Substitutions in an antibody Fv against 4a-hydroxytetrahydrobiopterin dehydratase

The target was 4a-hydroxytetrahydrobiopterin dehydratase from Bacteroidota: MAGNNRNHLWDHKETRLERTFVLPSFQASLDFVAAVGAIAEACNHHPFIAIDYRTVVLYSTTHDEGNVVTDLDHELAQKIDAAFAAVD

The starting Fv, with heavy (HC) and light (LC) chains each numbered sequentially: VH: QVQLQQPGAELVQPGTSVRLSCKASGYTFTKDIMHWVKQRPGQGLEWIGEIIPFVGAANYNEKFKTKATLTVDKSSSTAYMQLSSLTSEDSAVYYCTRFNSYGNKRAYWGQGTLVTVSA VL: DIQMTQSPASLSASVGETVTITCRASGNVRKYFAWYQQKQGKSPQLLVYNTDKLADGVPSRFSGSESGTQYSLKINSLQPEDFGSYYCQHSLSTPPTFGSGTKLELK

Co-folded model of the target and the binder:
Amino acid sequence: MAGNNRNHLWDHKETRLERTFVLPSFQASLDFVAAVGAIAEACNHHPFIAIDYRTVVLYSTTHDEGNVVTDLDHELAQKIDAAFAAVD
Amino acid sequence: QVQLQQPGAELVQPGTSVRLSCKASGYTFTKDIMHWVKQRPGQGLEWIGEIIPFVGAANYNEKFKTKATLTVDKSSSTAYMQLSSLTSEDSAVYYCTRFNSYGNKRAYWGQGTLVTVSA
Amino acid sequence: DIQMTQSPASLSASVGETVTITCRASGNVRKYFAWYQQKQGKSPQLLVYNTDKLADGVPSRFSGSESGTQYSLKINSLQPEDFGSYYCQHSLSTPPTFGSGTKLELK
């Protein structure tokens, strides 16, 4: 069995993790982003957030380390995925 | 002033369940993550899990995944932890906390609830 | 999971002495490391976060440091209020884990 892919639903770029989320409505997009905001504040680690109607795009990188992916990004992504599963 | 209020003690019988409460005040309950920690004498501190109050999503330490269930009531700013199938191993002090995780300096702890599972 | 091996389990010291408590992490936790003080009958209180940053209100006689996977809490010139238990904790990832504790006793 191949090893586990950490945060396999996210696109693993050299400088960031990315994921696009599709919500059932614009209000659901806003509610999801509010949850992402709460997670980011709790983790003291903040993603780029773009809302395009029912689509939410998130990028996560660690600026203090020269715009690379660190464990902070992976932990943030994991919590965001849990939040999406609870909302969707 | 941030406060996390917990009842001081619960005396319970083996094989039953108990629900511990943690009432938060002094901050916006849905803008942080609530953690739960167990402390037995001589055993130190163990992280049980966390809950994201905004959505009610919980993450558990694998050791406690079948023992503990975390919930929240947003309208009363209260977090709950239910402990099931109680044994003497569950006798401990249980804290709710906004502790330091992910490198931030927040550290607010409840006073703890002493759970005693009597024979 | 990353485990914290804390030493010593207990330590006797006099007021005015300097003491050091150590923890070894079983994996690389980088800067995501904290120290807590717990006085008898009280909840844990944060002393140090991010390895070497003092929490608000913590006297400068407390300091944290690292060397590889080993982390140290140093208390210069012990005061009577410093006696109690001390715990290390990593906060890099889930689950965060704690050391087994060090009881710092007078004498």
């Amino acid at each position: 069995m191949a090893g586990n892919n950490r945060n396999h639903l996210w696109d693993h770029k050299e400088t960031r993790l990315e994921r696009t989320f599709v919500l059932p409505s614009f209000q659901a997009s806003l509610d999801f982003v509010a949850a992402v905001g709460a997670i980011a504040e709790a983790c003291n680690h903040h993603p780029f957030i773009a809302i395009d109607y029912r689509t939410v795009v998130l990028y996560s990188t660690t600026h203090d380390e020269g715009n690379v992916v660190t464990d902070l990004d992976h932990e943030l992504a994991q919590k965001i995925d849990a939040a999406f599963a609870a909302v969707d | 002033q941030v406060q996390l209020q917990q009842p001081g003690a619960e005396l319970v019988q083996p094989g039953t369940s108990v629900r511990l409460s943690c009432k938060a005040s002094g901050y916006t309950f849905t803008k942080d993550i609530m953690h739960w920690v167990k402390q037995r004498p001589g055993q130190g501190l163990e992280w049980i899990g966390e809950i994201i109050p905004f959505v009610g999503a919980a993450n558990y330490n694998e050791k406690f995944k079948t023992k503990a269930t975390l919930t929240v009531d947003k309208s009363s700013s209260t977090a709950y932890m239910q402990l099931s199938s109680l044994t003497s191993e569950d006798s401990a002090v249980y804290y709710c906390t906004r502790f330091n995780s992910y490198g931030n300096k927040r550290a607010y702890w409840g006073q703890g609830t002493l759970v005693t599972v009597s024979a | 999971d990353i485990q914290m091996t804390q030493s010593p389990a207990s330590l006797s010291a006099s007021v005015g002495e300097t003491v050091t408590i150590t923890c070894r992490a079983s994996g690389n936790v980088r800067k995501y490391f904290a120290w807590y003080q717990q006085k008898q009958g009280k909840s844990p209180q944060l002393l140090v976060y991010n390895t070497d940053k003092l929490a608000d209100g913590v006297p400068s006689r407390f300091s944290g440091s690292e060397s590889g996977t080993q982390y140290s809490l140093k208390i210069n010139s012990l005061q009577p209020e410093d006696f109690g238990s001390y715990y290390c904790q990593h906060s890099l990832s889930t689950p965060p884990t704690f050391g087994s504790g060090t009881k710092l006793e007078l004498k």

All structures and binding effects were computed, and none was measured.

Compared with the starting Fv, the design carrying HC p.Tyr102Glu + LC p.Arg30Tyr showed a large loss of predicted affinity. HC Tyr102 had lain against target Cys43, Glu75 and Lys79, and LC Arg30 had formed a salt bridge with target Glu65. The variant could not be placed reliably, though a new carboxylate near target Glu75 may have been unwelcome.

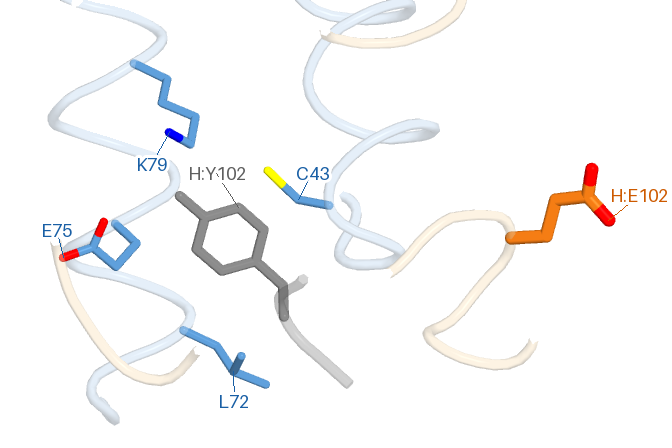
HC p.Tyr102Glu overlaid on the earlier pose near target Cys43, Glu75 and Lys79, with the old side chain gray, the new one orange and target residues blue. Here and below, any dashes link polar atoms that lie close in one sampled model; only those that persist from model to model count as bonds in the text.

The predicted effect of HC p.Glu50Asp + HC p.Ile52Trp was strongly detrimental. HC Glu50 had paired with target Lys79, while HC Ile52 sat against target Ile39 and Lys79. No dependable pose emerged, but aspartate might have fallen short of the lysine, or the indole crowded the helices.

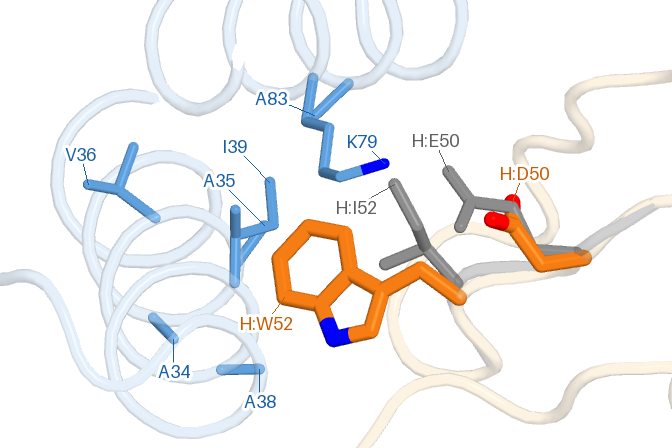
HC p.Glu50Asp + HC p.Ile52Trp overlaid on the earlier pose near target Ile39 and Lys79.

With HC p.Phe54Asn + HC p.Asn104Pro + LC p.Thr94Leu, predicted affinity fell sharply. HC Phe54 had covered target Ala34 and Ala35, HC Asn104 had grazed target Ala42 and Asn44, and LC Thr94 had hydrogen-bonded to target Glu75. The new pose was uncertain, although a polar amide seemed a poor partner for alanine methyl groups.

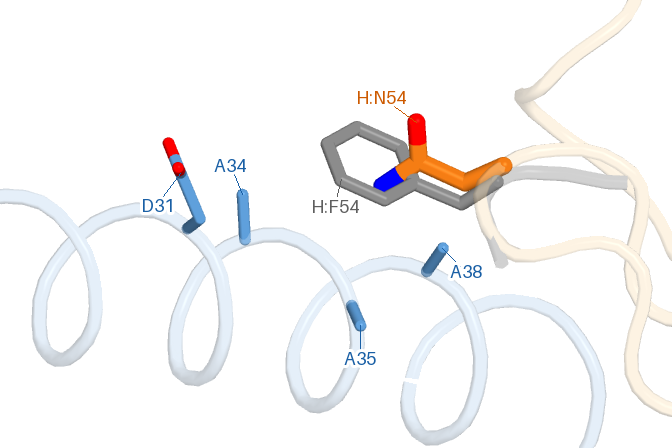
HC p.Phe54Asn overlaid on the earlier pose near target Ala34 and Ala35.

Against the starting Fv, HC p.Arg106Gly + LC p.Leu92Phe lost much predicted affinity. HC Arg106 had made no consistent contact, and LC Leu92 had rested on target Asp71. Without a trustworthy pose, the contacts left the loss unexplained.

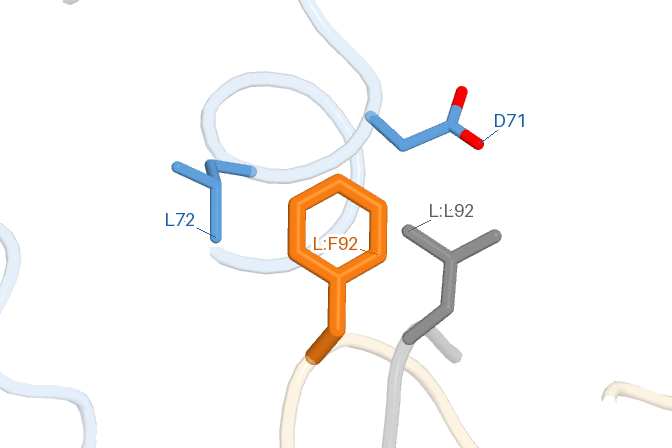
LC p.Leu92Phe beside target Asp71 and Leu72.

The computed effect of HC p.Gly103Ser + LC p.Tyr32Arg was strongly beneficial, making this the best design so far. Where glycine had made no stable contact, HC Ser103 hydrogen-bonded to target Glu41 through both backbone and side chain. LC Arg32 kept the tyrosine's contact with target Leu72 and added hydrogen bonds to the backbone of target Cys43 and Asn44. Carbonyls exposed at the end of a helix suit a guanidinium group, but either substitution could have driven the gain. The pose also shifted, bringing HC Ile33 onto target Ile39. Both substitutions were carried forward.

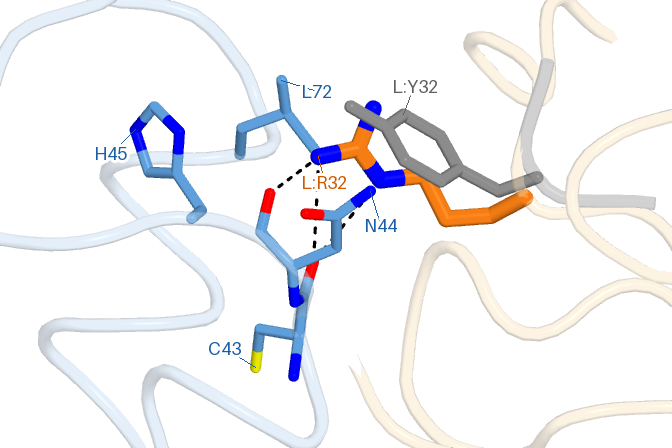
LC p.Tyr32Arg near target Cys43, Asn44 and Leu72, with the old binder laid onto the new pose.

After LC p.Arg32Ile + LC p.Leu92Tyr, predicted affinity dropped steeply. LC Ile32 only brushed target Leu72 and had no side-chain donor to replace the arginine's hydrogen bonds. LC Tyr92 kept the leucine's contact with target Leu72 and bonded to the backbone of target Asp71, apparently without compensating.

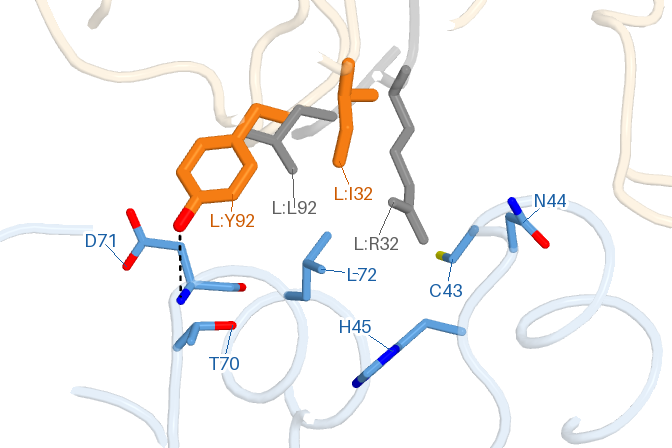
LC p.Arg32Ile + LC p.Leu92Tyr near target Cys43, Asn44, Asp71 and Leu72.

Relative to the best design so far, HC p.Ile52Tyr + HC p.Ser101Ile + LC p.Arg30Glu showed a large predicted loss. HC Tyr52 traded target Ala35 for Ala83. HC Ile101 lost the serine's contact with target Glu41, and neighboring HC Tyr102 lost its backbone hydrogen bond there. LC Glu30 gave up the salt bridge to target Glu65 and may have repelled it.

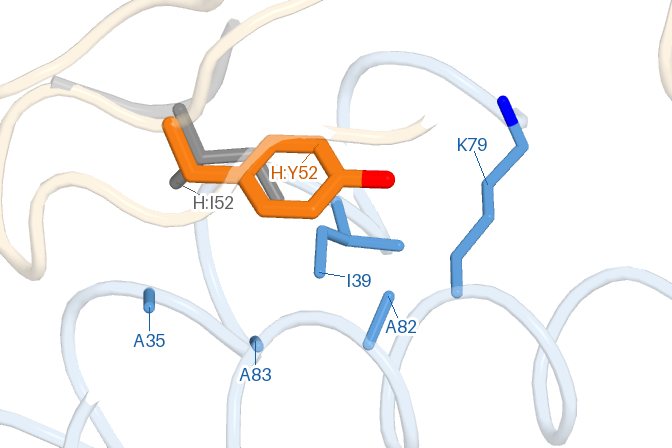
HC p.Ile52Tyr near target Ala35, Ile39 and Ala83.

The expected effect of HC p.Asn59Trp + HC p.Ser101Gly + LC p.Arg30Asn was very unfavorable. HC Trp59 spread over target Gln78, Lys79 and Ala82, which the asparagine had scarcely reached, but LC Asn30 let go of target Glu65 and Thr70. HC Gly101 left target Glu41, and the backbone bond from HC Tyr102 vanished again, suggesting that serine helped position this loop.

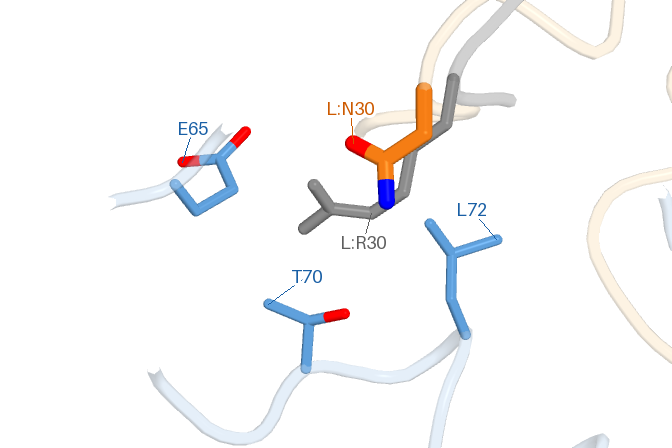
LC p.Arg30Asn near target Glu65, Thr70 and Leu72.

With HC p.Phe54Leu + LC p.Thr94Ala, predicted affinity held about steady, and neither substitution was kept. HC Leu54 covered target Ala34 and Ala35 instead of Asp31 and Ala34. LC Ala94 lost the hydroxyl's bond to target Glu75 but retained the backbone one. Unless the effects canceled, both ring and hydroxyl were dispensable.

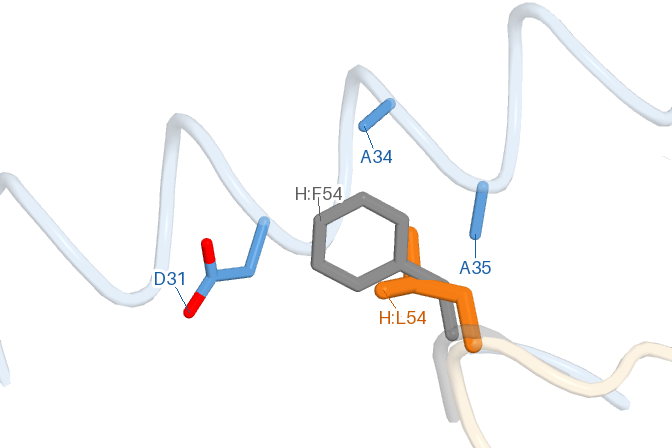
HC p.Phe54Leu near target Asp31, Ala34 and Ala35.

Compared with the best design so far, HC p.Glu50Asn + HC p.Tyr102Phe + LC p.Leu92Phe lost predicted affinity. HC Phe102 reproduced the tyrosine's contacts with target Glu41, Asn44 and His46, and LC Phe92 touched more of the target than leucine had. Neutral HC Asn50, however, lost the salt bridge to target Lys79, a plausible cause, while HC Val55 slipped off target Ala83 and Ala86.

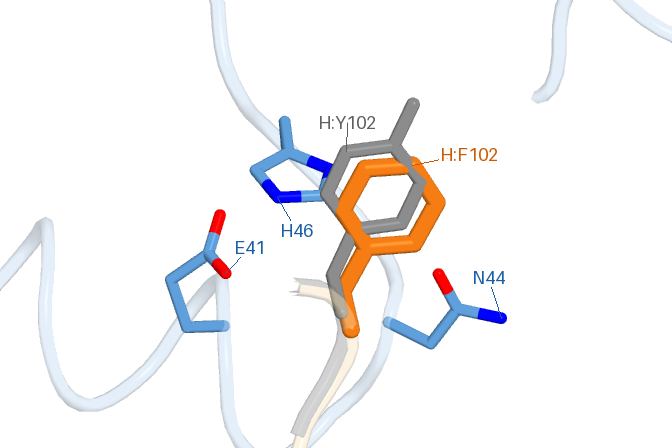
HC p.Tyr102Phe near target Glu41, Asn44 and His46.

The modeled effect of HC p.Ile33Asn + LC p.Arg32Gln + LC p.Thr94Asn was severely detrimental, and no reliable pose was found. HC Ile33 had covered target Ala38, Ile39 and Ala42, a nonpolar patch probably ill suited to asparagine. The other substitutions replaced side chains that had bonded to the target's Cys43 and Asn44 backbone and to its Glu75.

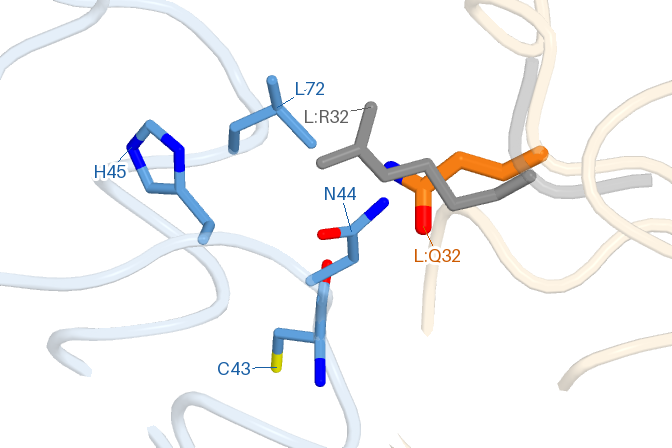
LC p.Arg32Gln overlaid on the earlier pose near target Cys43, Asn44 and Leu72.

With HC p.Ser101Thr + LC p.Arg32Lys, predicted affinity fell. HC Thr101 still lay against target Glu41. LC Lys32 bonded to the backbone of target Cys43 but lost Asn44 and Leu72, suggesting that arginine's broad, flat group offered more than charge alone.

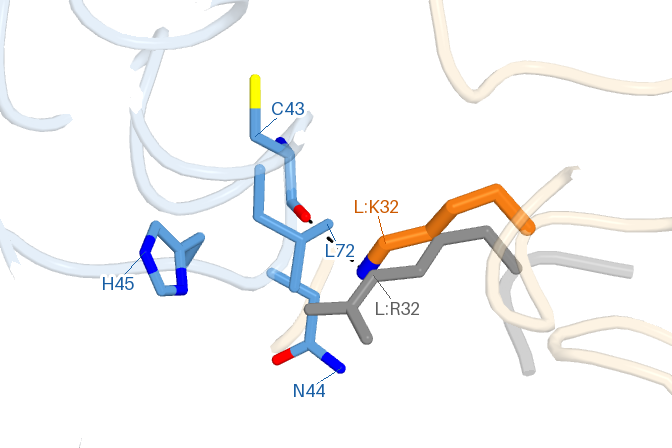
LC p.Arg32Lys near target Cys43, Asn44 and Leu72.

Set against the best design so far, HC p.Ile33Thr + HC p.Ile52Tyr + HC p.Ala57Phe showed lower predicted affinity. HC Phe57 settled on target Ala82, Ala83 and Ala86, which alanine had only skimmed, while HC Val55 lost target Ala83. HC Thr33 largely withdrew from the isoleucine's nonpolar patch, and HC Tyr52 exchanged target Ala35 for Ala38. The added aromatic surface apparently could not replace the aliphatic fit.

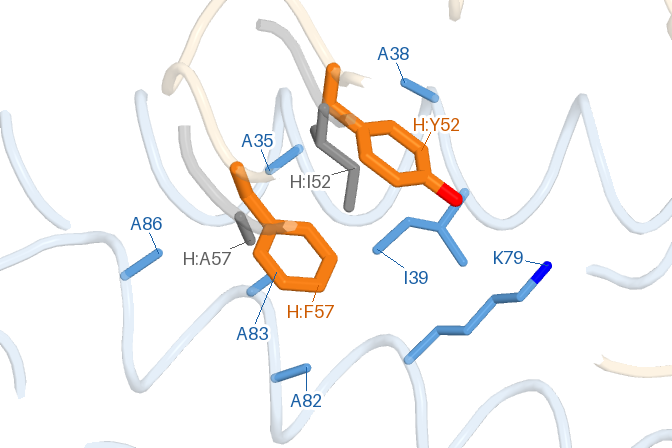
HC p.Ile52Tyr + HC p.Ala57Phe near target Ala38, Ile39, Ala82, Ala83 and Ala86.

The predicted effect of HC p.Phe54Leu + LC p.Arg30Tyr was beneficial, and this became the best design so far. HC Leu54 again covered target Ala34 and Ala35. LC Tyr30 gave up the arginine's salt bridge but lay across target Glu65, Thr70 and Leu72, so coverage seemed to matter more than charge. The leucine's earlier neutral showing pointed toward the tyrosine, though neither was tested alone and the tyrosine had also featured in a large loss before the pose shifted.

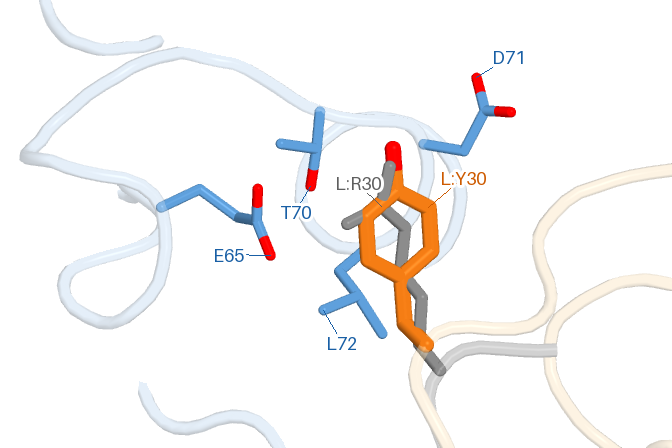
LC p.Arg30Tyr near target Glu65, Thr70 and Leu72.

With HC p.Ile52Val + HC p.Leu54Ile + HC p.Tyr102Ala, predicted affinity rose, and all were carried forward. HC Val52 touched target Ala35 as well as Ile39, and HC Ile54 kept the leucine's alanine contacts. HC Ala102 lost target His46 but preserved the backbone bond to target Glu41, so the ring appeared unnecessary. LC Thr94 lost a hydrogen bond to target Lys79. Smaller side chains may have eased the fit, but the contacts did not clearly explain the gain.

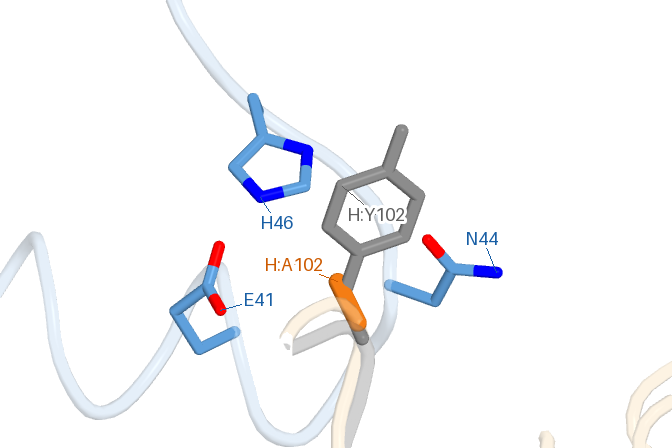
HC p.Tyr102Ala near target Glu41, Asn44 and His46.

Compared with the best design so far, HC p.Glu50Ile + LC p.Arg32Pro showed a large loss of predicted affinity. HC Ile50 touched target Ala82 instead of pairing with Lys79, and LC Pro32 met target His74 instead of bonding to Cys43 and Asn44. The Fv adopted a different pose, probably because both polar anchors were gone.

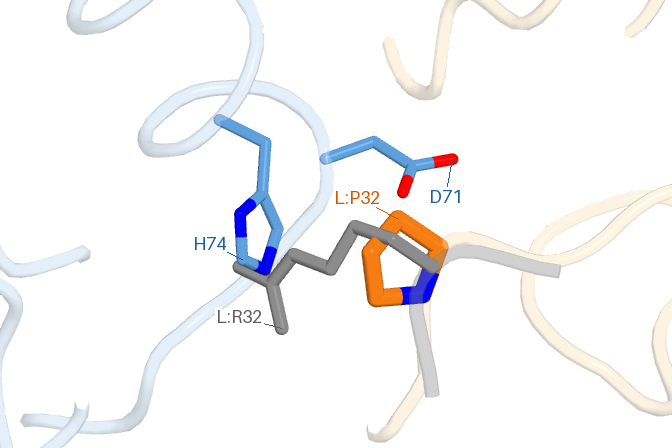
LC p.Arg32Pro near target Asp71 and His74, with the old binder laid onto the new pose.

The best design overall combined HC p.Ile52Val + HC p.Phe54Ile + HC p.Tyr102Ala + HC p.Gly103Ser + LC p.Arg30Tyr + LC p.Tyr32Arg, with a confidently modeled interface and far higher predicted affinity than the starting Fv.

Its sequence was: VH: QVQLQQPGAELVQPGTSVRLSCKASGYTFTKDIMHWVKQRPGQGLEWIGEIVPIVGAANYNEKFKTKATLTVDKSSSTAYMQLSSLTSEDSAVYYCTRFNSASNKRAYWGQGTLVTVSA VL: DIQMTQSPASLSASVGETVTITCRASGNVYKRFAWYQQKQGKSPQLLVYNTDKLADGVPSRFSGSESGTQYSLKINSLQPEDFGSYYCQHSLSTPPTFGSGTKLELK

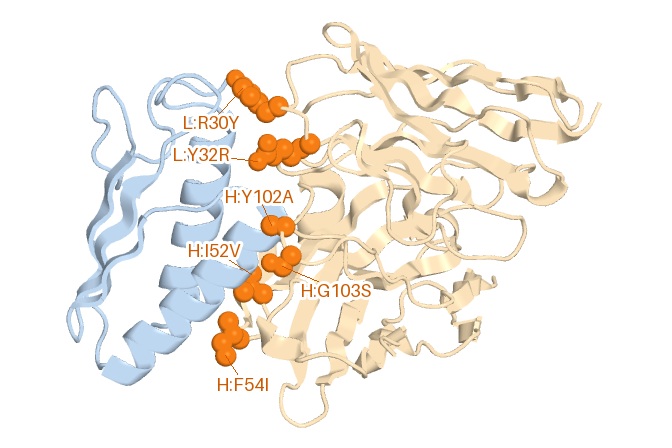
The final complex, with the target pale blue, the binder pale orange and side chains that differ from the start as orange spheres.

The predictions favored aliphatic side chains at HC 33, 52, 54 and 55 against the target's alanine-rich helices and Ile39. Around these they favored polar anchors: HC Glu50 for target Lys79, LC Arg32 for the backbone of target Cys43 and Asn44, and small residues at HC 101 to 103, here Ser, Ala and Ser, to hold target Glu41. LC Tyr30 and Leu92 covered the region around target Leu72, while the backbone of LC 94 bonded to target Glu75. Since substitutions always came in combination, the cautions remain inferences, but the predictions argued against replacing HC Glu50 or LC Arg32 even conservatively, putting aromatics at HC 52 or LC 92, making HC 33 or 54 polar, and bringing acidic side chains near the target's glutamates.